Biochemist: Which surface of the target, Protein DA1-like from Solanaceae, does this 65-residue minibinder cover?

The target is MVFVSRIALGATLAHELMHAWMRVQGYPGLSLPIEEGLSQVMAHKWLEWQSFAGDDYMKGTSDKVQFLRNLKEFLKYGIEKRHSEAYGHGFREVKWAVERYGLRYTLEHIARTRKLPE

The starting binder is MSLSFSSREELYEAAKSARRSGKAPVLIAFAEEVAERLSPDSSDSESRRETVQAVFVFFLFVLSQ

Co-folded model of the target and the binder:
Amino acid sequence: MVFVSRIALGATLAHELMHAWMRVQGYPGLSLPIEEGLSQVMAHKWLEWQSFAGDDYMKGTSDKVQFLRNLKEFLKYGIEKRHSEAYGHGFREVKWAVERYGLRYTLEHIARTRKLPE
Amino acid sequence: MSLSFSSREELYEAAKSARRSGKAPVLIAFAEEVAERLSPDSSDSESRRETVQAVFVFFLFVLSQ
């Protein structure tokens, strides 16, 4: 139960923290696809970060560990395959830029130009 | 969604104000309020706090890369 909330709640927290962090850093008004896409990339990275080989997960049975792996993949798939313009297409565009240029460069470029690097 | 800041816009304005002061505690408080609204069972408060801390450490780590 604790690990279910850590995975799912954590994805939502990472998403919302990205919104708040951009305000703290003084990012300009961004298009909805870029801002929500960035926030979904952070949620997705949180899910990728989750490991079931650590001490916290050594207490579970193999069935519980497999459930958590399945939940992780289900949540990742939901982000990757979403149909909406902002949460789906925006995520895929931002993820592509982050994979090509890295997160730091992508964020700096967005802050400067309000656009993704090409 | 009802947070201690009454609305999402108020949360984002508070985050902008914290930018001038560079306050990590405001982001942590924001994350704790969001977590409380998403998982309101008081019996899970320690688990919720641990999750907030883990996400915040992760978030800073990723942004430092």

Structural biologist: A largely hydrophobic, helical face. The binder's second and third helices cover target Leu9, Leu13, Leu17 and Trp21, and the third reaches Met42, Trp46 and Trp49. Its first helix starts out near target Glu16 and Arg23. All structures and effects on binding here are computed, with nothing measured.

Biochemist: Each mutant is compared with the parent, the best design so far. What does L63T do, where the binder's third-helix leucine rests on target Trp21?

Structural biologist: It ranks far lower, with no reliable pose to inspect. Threonine is shorter and more polar, so it probably covers the tryptophan poorly.

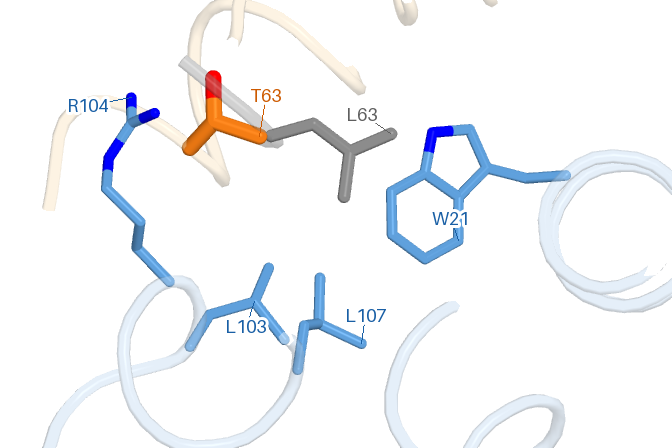
L63T near target Trp21, Leu103, Arg104 and Leu107, with the old side chain gray, the new one orange and target residues blue. Here and below, any dashes link polar atoms that lie close in one sampled model; a bond that most other predictions lack is treated as absent in the text.

Biochemist: And A31K/F58R? Binder Ala31 touches target Leu17, while Phe58 lies against target Lys45, Trp46 and Trp49.

Structural biologist: This mutant ranks much lower. Lys31 finds no stable partner, and Arg58 keeps the tryptophans but loses Lys45. Positive charge may suit neither site, though the two effects can't be separated.

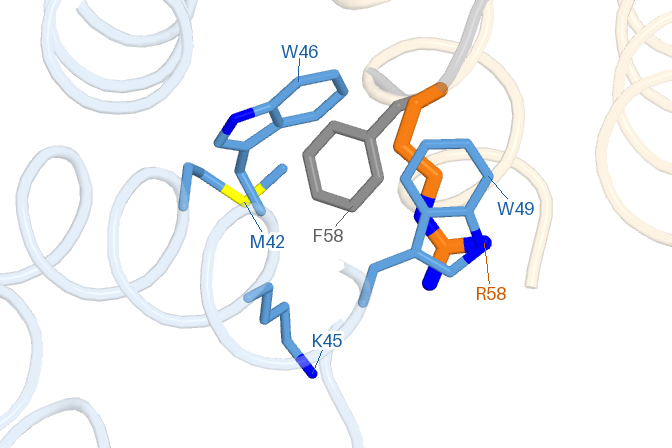
F58R beside target Met42, Lys45, Trp46 and Trp49.

Biochemist: What about F58L alone, at that same lysine and tryptophan patch?

Structural biologist: It also falls far below the parent. Leu58 touches both target tryptophans but loses Lys45, and the binder shifts. Being hydrophobic seems insufficient here without a broad aromatic face.

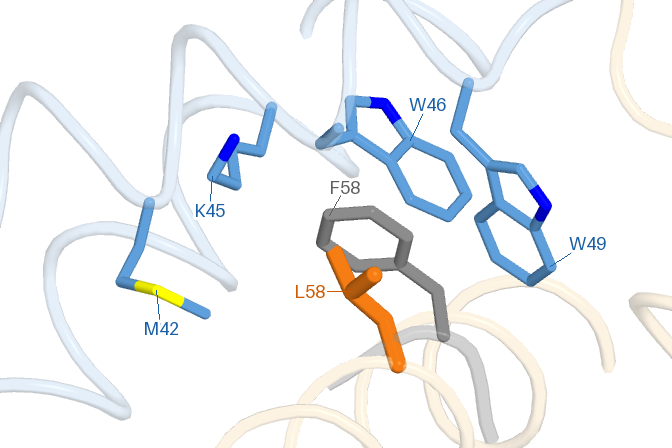
F58L beside target Met42, Lys45, Trp46 and Trp49.

Biochemist: R8G/R19Y changes the first helix, where Arg8 forms a salt bridge with target Glu16 and Arg19 touches target Val24 and Gly26. What happens?

Structural biologist: The ranking drops sharply, and the binder can't be placed with confidence. Glycine removes the bridging charge and may loosen the helix, but the tyrosine could contribute too.

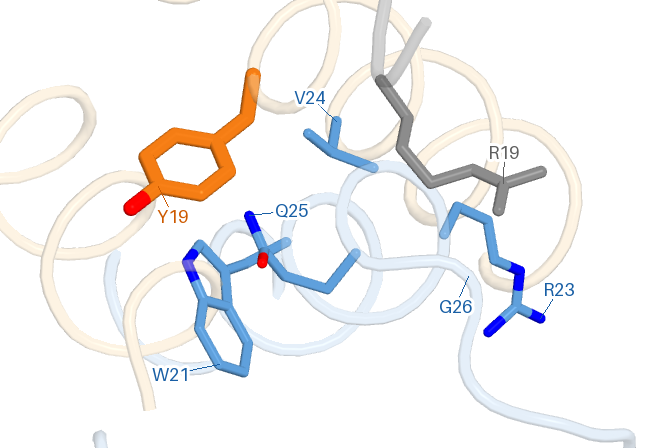
R19Y, laid onto the parent's pose, near target Trp21, Arg23, Val24 and Gly26.

Biochemist: K16E reverses the charge of a first-helix lysine lying against target Arg23. Does that matter?

Structural biologist: It ranks about the same, so the parent stays. Glutamate could in principle pair with that arginine, but Glu16 only grazes it.

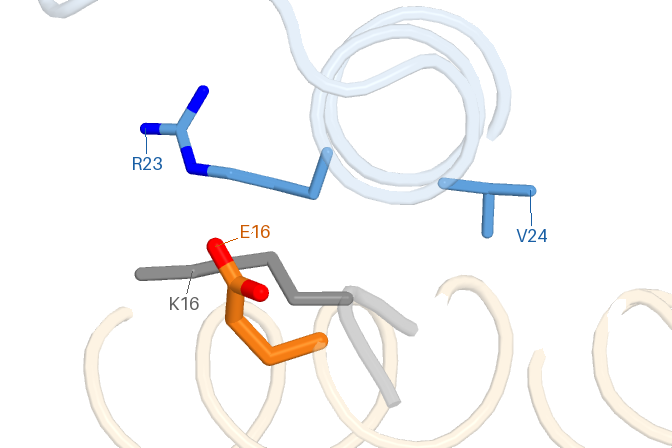
K16E near target Arg23 and Val24.

Biochemist: How does F30L/F61L fare? Phe30, on the binder's second helix, covers target Glu16, Leu17 and Ala20, and Phe61 meets target Trp49.

Structural biologist: Far lower. Leu30 just brushes Ala20, and Leu61 has no lasting contact. The leucines apparently lack the rings' reach, though either loss could dominate.

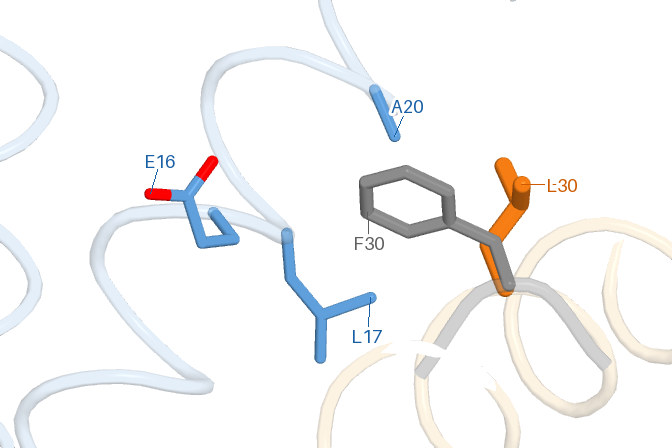
F30L beside target Glu16, Leu17 and Ala20.

Biochemist: F59W enlarges a third-helix ring that sits among target Leu17, Met18, Trp21 and Met42. What follows?

Structural biologist: The mutant ranks lower. Trp59 has the same neighbours, so the contacts alone don't explain it. Perhaps the larger ring fits the pocket awkwardly.

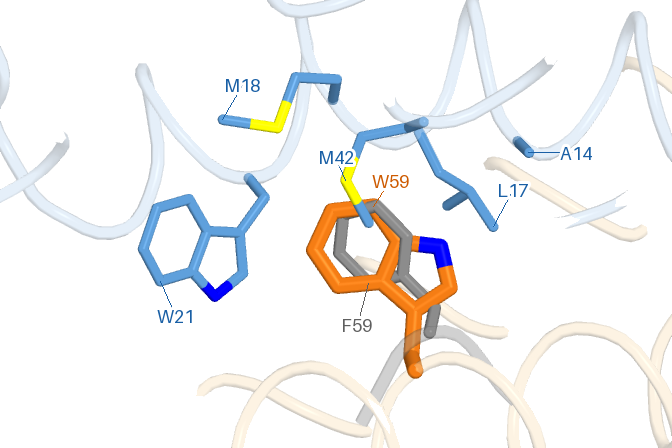
F59W among target Ala14, Leu17, Met18, Trp21 and Met42.

Biochemist: What of S2F/A54E? Binder Ser2 is in a loop with no regular target contact, and Ala54, in the third helix, touches target Trp46.

Structural biologist: It ranks higher and becomes the parent, with both edits kept. Glu54 stays against Trp46 and adds a salt bridge to target Arg6, while Phe2 has no settled partner. The charge pair is the likelier cause, but no mutant isolates it.

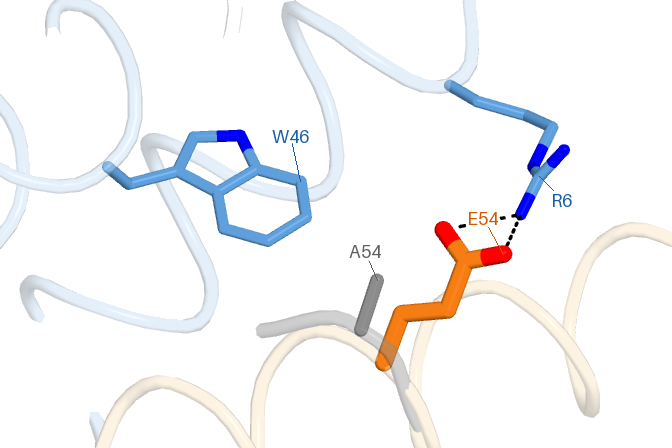
A54E with target Arg6 and Trp46.

Biochemist: In S47D/Q65N, the old serine skims target Arg6 and the terminal glutamine skims target Arg104. Where does it land?

Structural biologist: Lower than the new parent. Asp47 lies against target Val2 without bridging to Arg6, and Asn65 still only skims Arg104. Those contacts offer no clear reason for the drop.

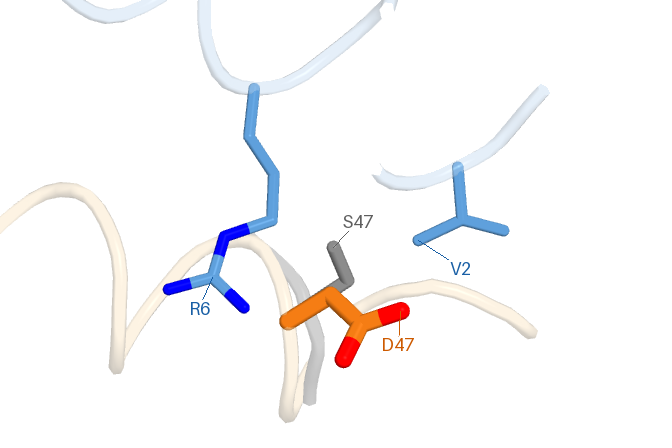
S47D near target Val2 and Arg6.

Biochemist: And K23L/L63T? In this parent, Lys23 leans on target Val24, and Leu63 on target Trp21 and Met42.

Structural biologist: The pair ranks lower. Leu23 loses Val24, and Thr63 makes only glancing contact with target Trp21, Met42 and Leu103. Together with L63T alone, that suggests position 63 needs hydrophobic bulk, although K23L may also cost something.

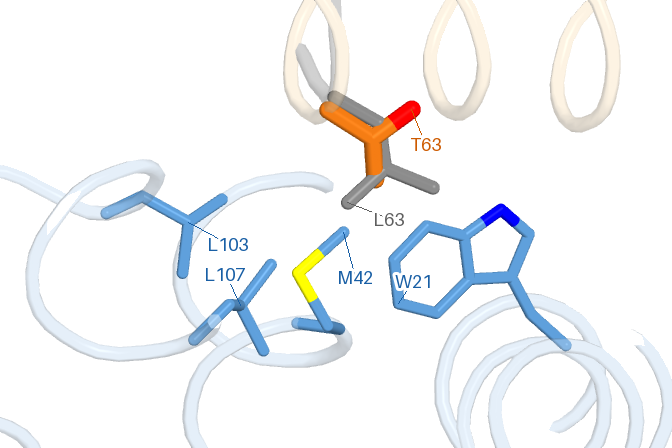
L63T near target Trp21, Met42, Leu103 and Leu107.

Biochemist: What does F58W do where the phenylalanine meets target Lys45, Trp46 and Trp49?

Structural biologist: It ranks roughly level and isn't kept. Trp58 holds those contacts and also reaches target Ala14 and Met42. Set against leucine and arginine, this suggests an aromatic ring matters, while extra size adds little.

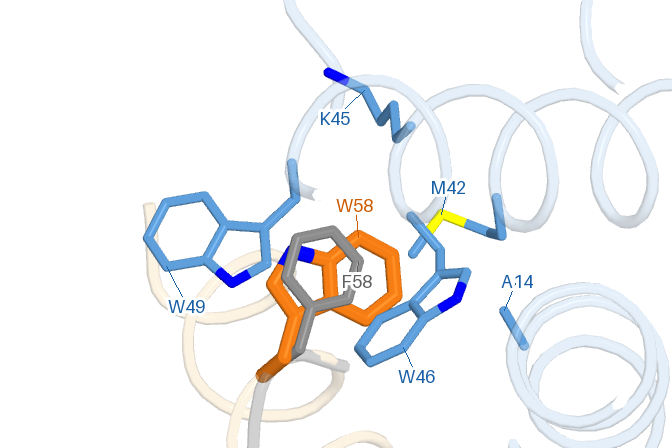
F58W among target Ala14, Met42, Lys45, Trp46 and Trp49.

Biochemist: F2Y adds a hydroxyl to the binder's loop phenylalanine, which has no fixed target partner. Any effect?

Structural biologist: Essentially none on the ranking, and Phe2 stays. Tyr2 is equally unengaged, which probably explains it.

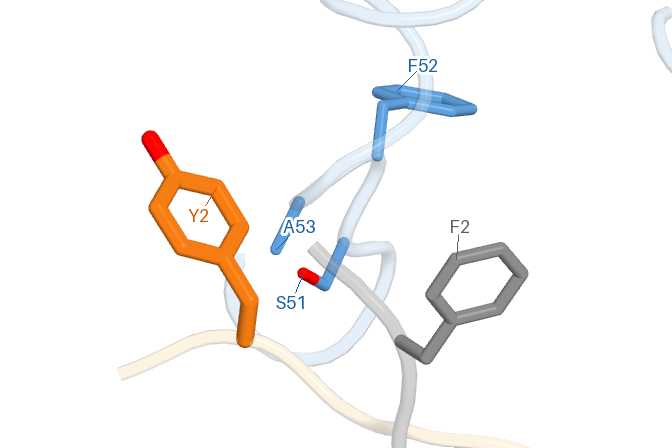
F2Y near target Ser51, Phe52 and Ala53, with the parent laid onto the new pose.

Biochemist: And L11I, where the first-helix leucine lightly touches target Trp49?

Structural biologist: It about ties with the parent and is left behind. Ile11 has no persistent contact, so that light touch seems to count for little.

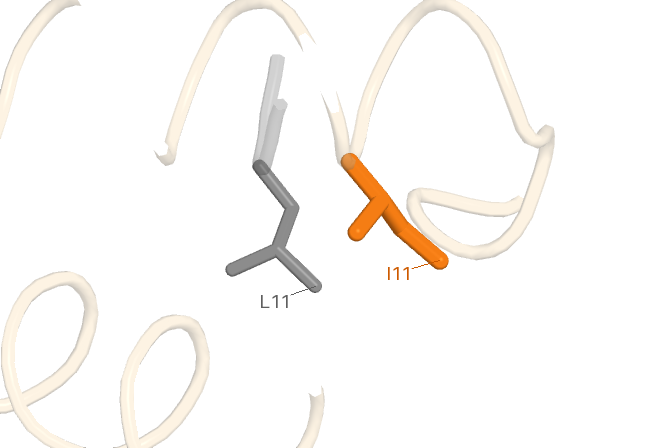
L11I, with the parent laid onto the new pose and no target residue close enough to draw.

Biochemist: How about A35L/S39N? Ala35, on the binder's second helix, faces target Leu9 and Leu13, while its loop residue Ser39 has no stable contact.

Structural biologist: That one ranks lower. Leu35 meets the same leucines and Asn39 remains free, but binder Thr51 loses target Leu9 and binder Phe56 loses target Leu17. The added bulk may disturb nearby packing, though I can't exclude the loop edit.

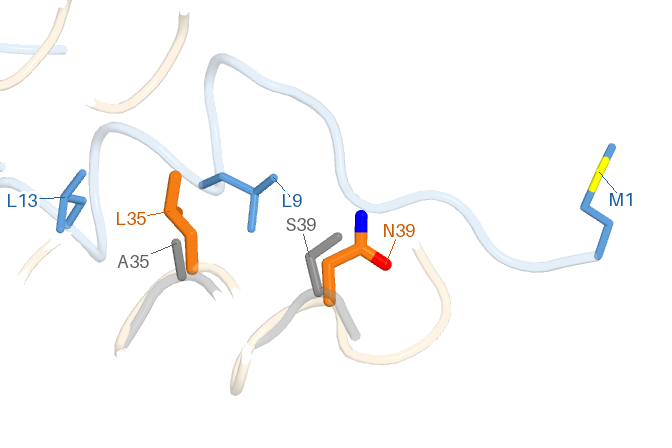
A35L/S39N near target Met1, Leu9 and Leu13.

Biochemist: F59I replaces the ring among target Leu17, Met18, Trp21 and Met42 with a branched chain. What is the result?

Structural biologist: A much lower rank. Ile59 keeps Leu17 and Met42 and gains target Ala14, but loses Met18 and Trp21. Since tryptophan also ranks lower, the pocket appears matched to phenylalanine's size and shape.

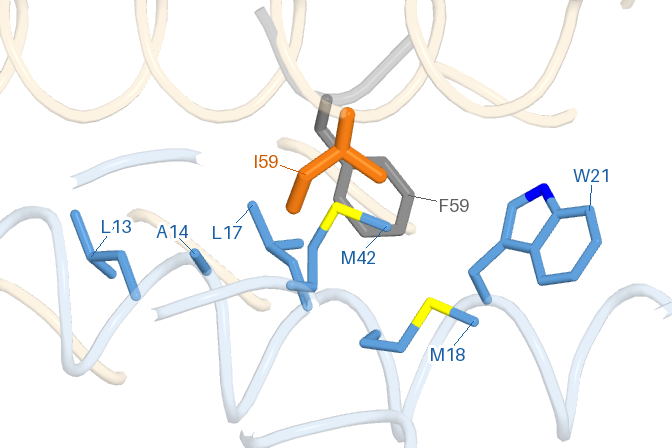
F59I among target Ala14, Leu17, Met18, Trp21 and Met42.

Biochemist: F2Y/L38A changes the unengaged loop ring and a second-helix leucine resting on target Leu9 and Thr12. How does it compare?

Structural biologist: The rank hardly moves, and the parent stands. Tyr2 brushes target Ser51, and Ala38 scarcely reaches Leu9 and Thr12. The leucine's packing there looks dispensable.

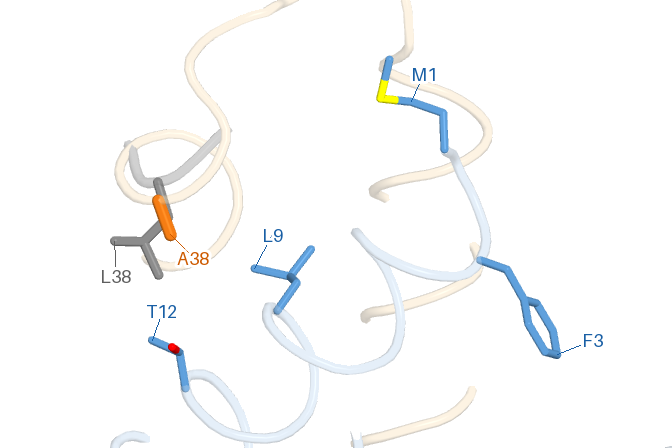
L38A near target Met1, Phe3, Leu9 and Thr12.

Biochemist: What about S43M, at a binder loop serine with no consistent target contact?

Structural biologist: This mutant ranks higher and takes over as parent. Met43 settles against target Ser5 and Leu9, while binder Ala35 and Leu38 give up Leu9. The long, flexible side chain plausibly covers this hydrophobic edge from a position where serine can't reach it.

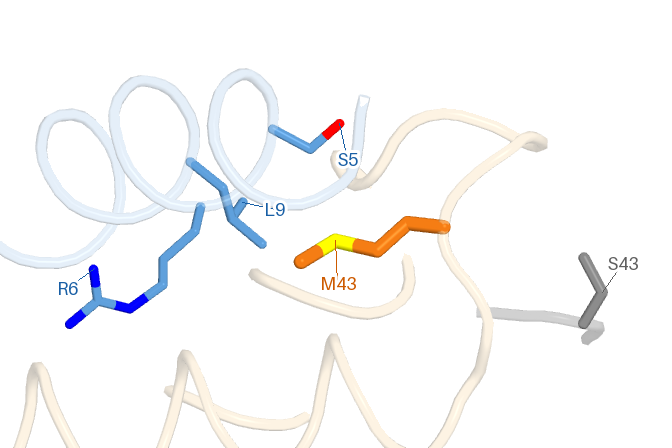
S43M near target Ser5, Arg6 and Leu9, with the earlier binder laid onto the new pose.

Biochemist: And L27F, where the second-helix leucine sits on target Ala20 and Trp21?

Structural biologist: It comes out lower. Phe27 keeps both and adds target Leu17, but binder Phe56 loses that leucine and binder Lys23 loses target Val24. The ring may gain its contact at its neighbours' expense.

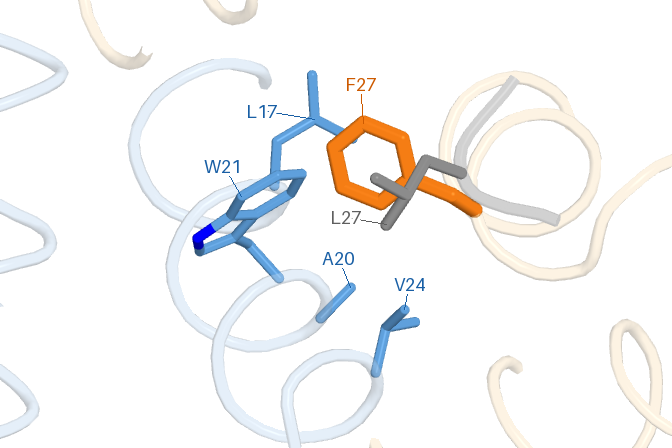
L27F beside target Leu17, Ala20, Trp21 and Val24.

Biochemist: How does S39Q/V55I do? Binder Ser39 now grazes target Leu9, and Val55, in the third helix, nestles against target Gly10, Leu13, Ala14 and Trp46.

Structural biologist: It ranks far lower. Gln39 makes no sustained contact, and Ile55 loses Ala14 while keeping the rest. Glycine and alanine let helices approach closely, so even one more carbon may be too much, although V55I isn't seen alone.

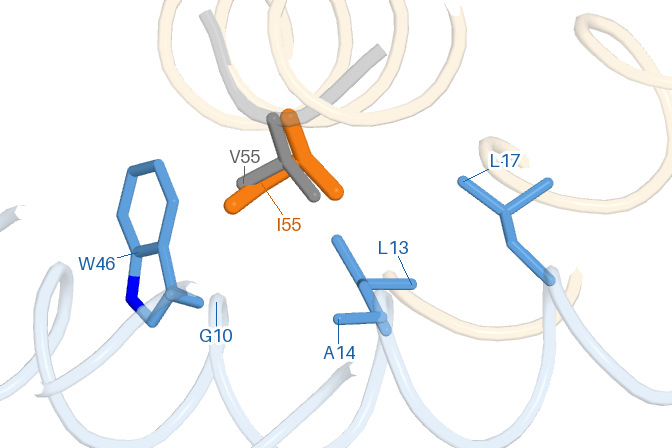
V55I among target Gly10, Leu13, Ala14, Leu17 and Trp46.

Biochemist: Which design ranks highest overall?

Structural biologist: The one carrying S2F/S43M/A54E. It ranks above the start, and its interface is confidently predicted, resting mainly on the second and third helices.

Its sequence is MFLSFSSREELYEAAKSARRSGKAPVLIAFAEEVAERLSPDSMDSESRRETVQEVFVFFLFVLSQ

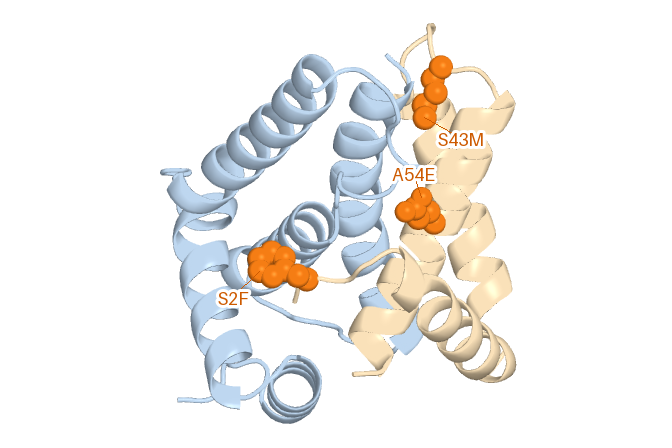
The final complex, with the target pale blue, the binder pale orange and the S2F/S43M/A54E side chains as orange spheres.

Biochemist: So what does this target want from a binder?

Structural biologist: The predictions favor a closely fitted hydrophobic core on the third helix: an aromatic ring at 58 against target Lys45, Trp46 and Trp49, phenylalanine at 59 among target Leu17, Met18, Trp21 and Met42, and leucine at 63 on target Trp21. On the second helix, they prefer leucine to phenylalanine at 27. Paired edits suggest, less firmly, keeping binder Phe30 and the small Ala31, Ala35 and Val55.

At the rim, they favor methionine at 43 over target Ser5 and Leu9, and probably glutamate at 54 opposite target Arg6. For predicted binding, avoid putting charged or polar groups in the core, trading its rings for aliphatic chains, or adding bulk where the helices already sit close.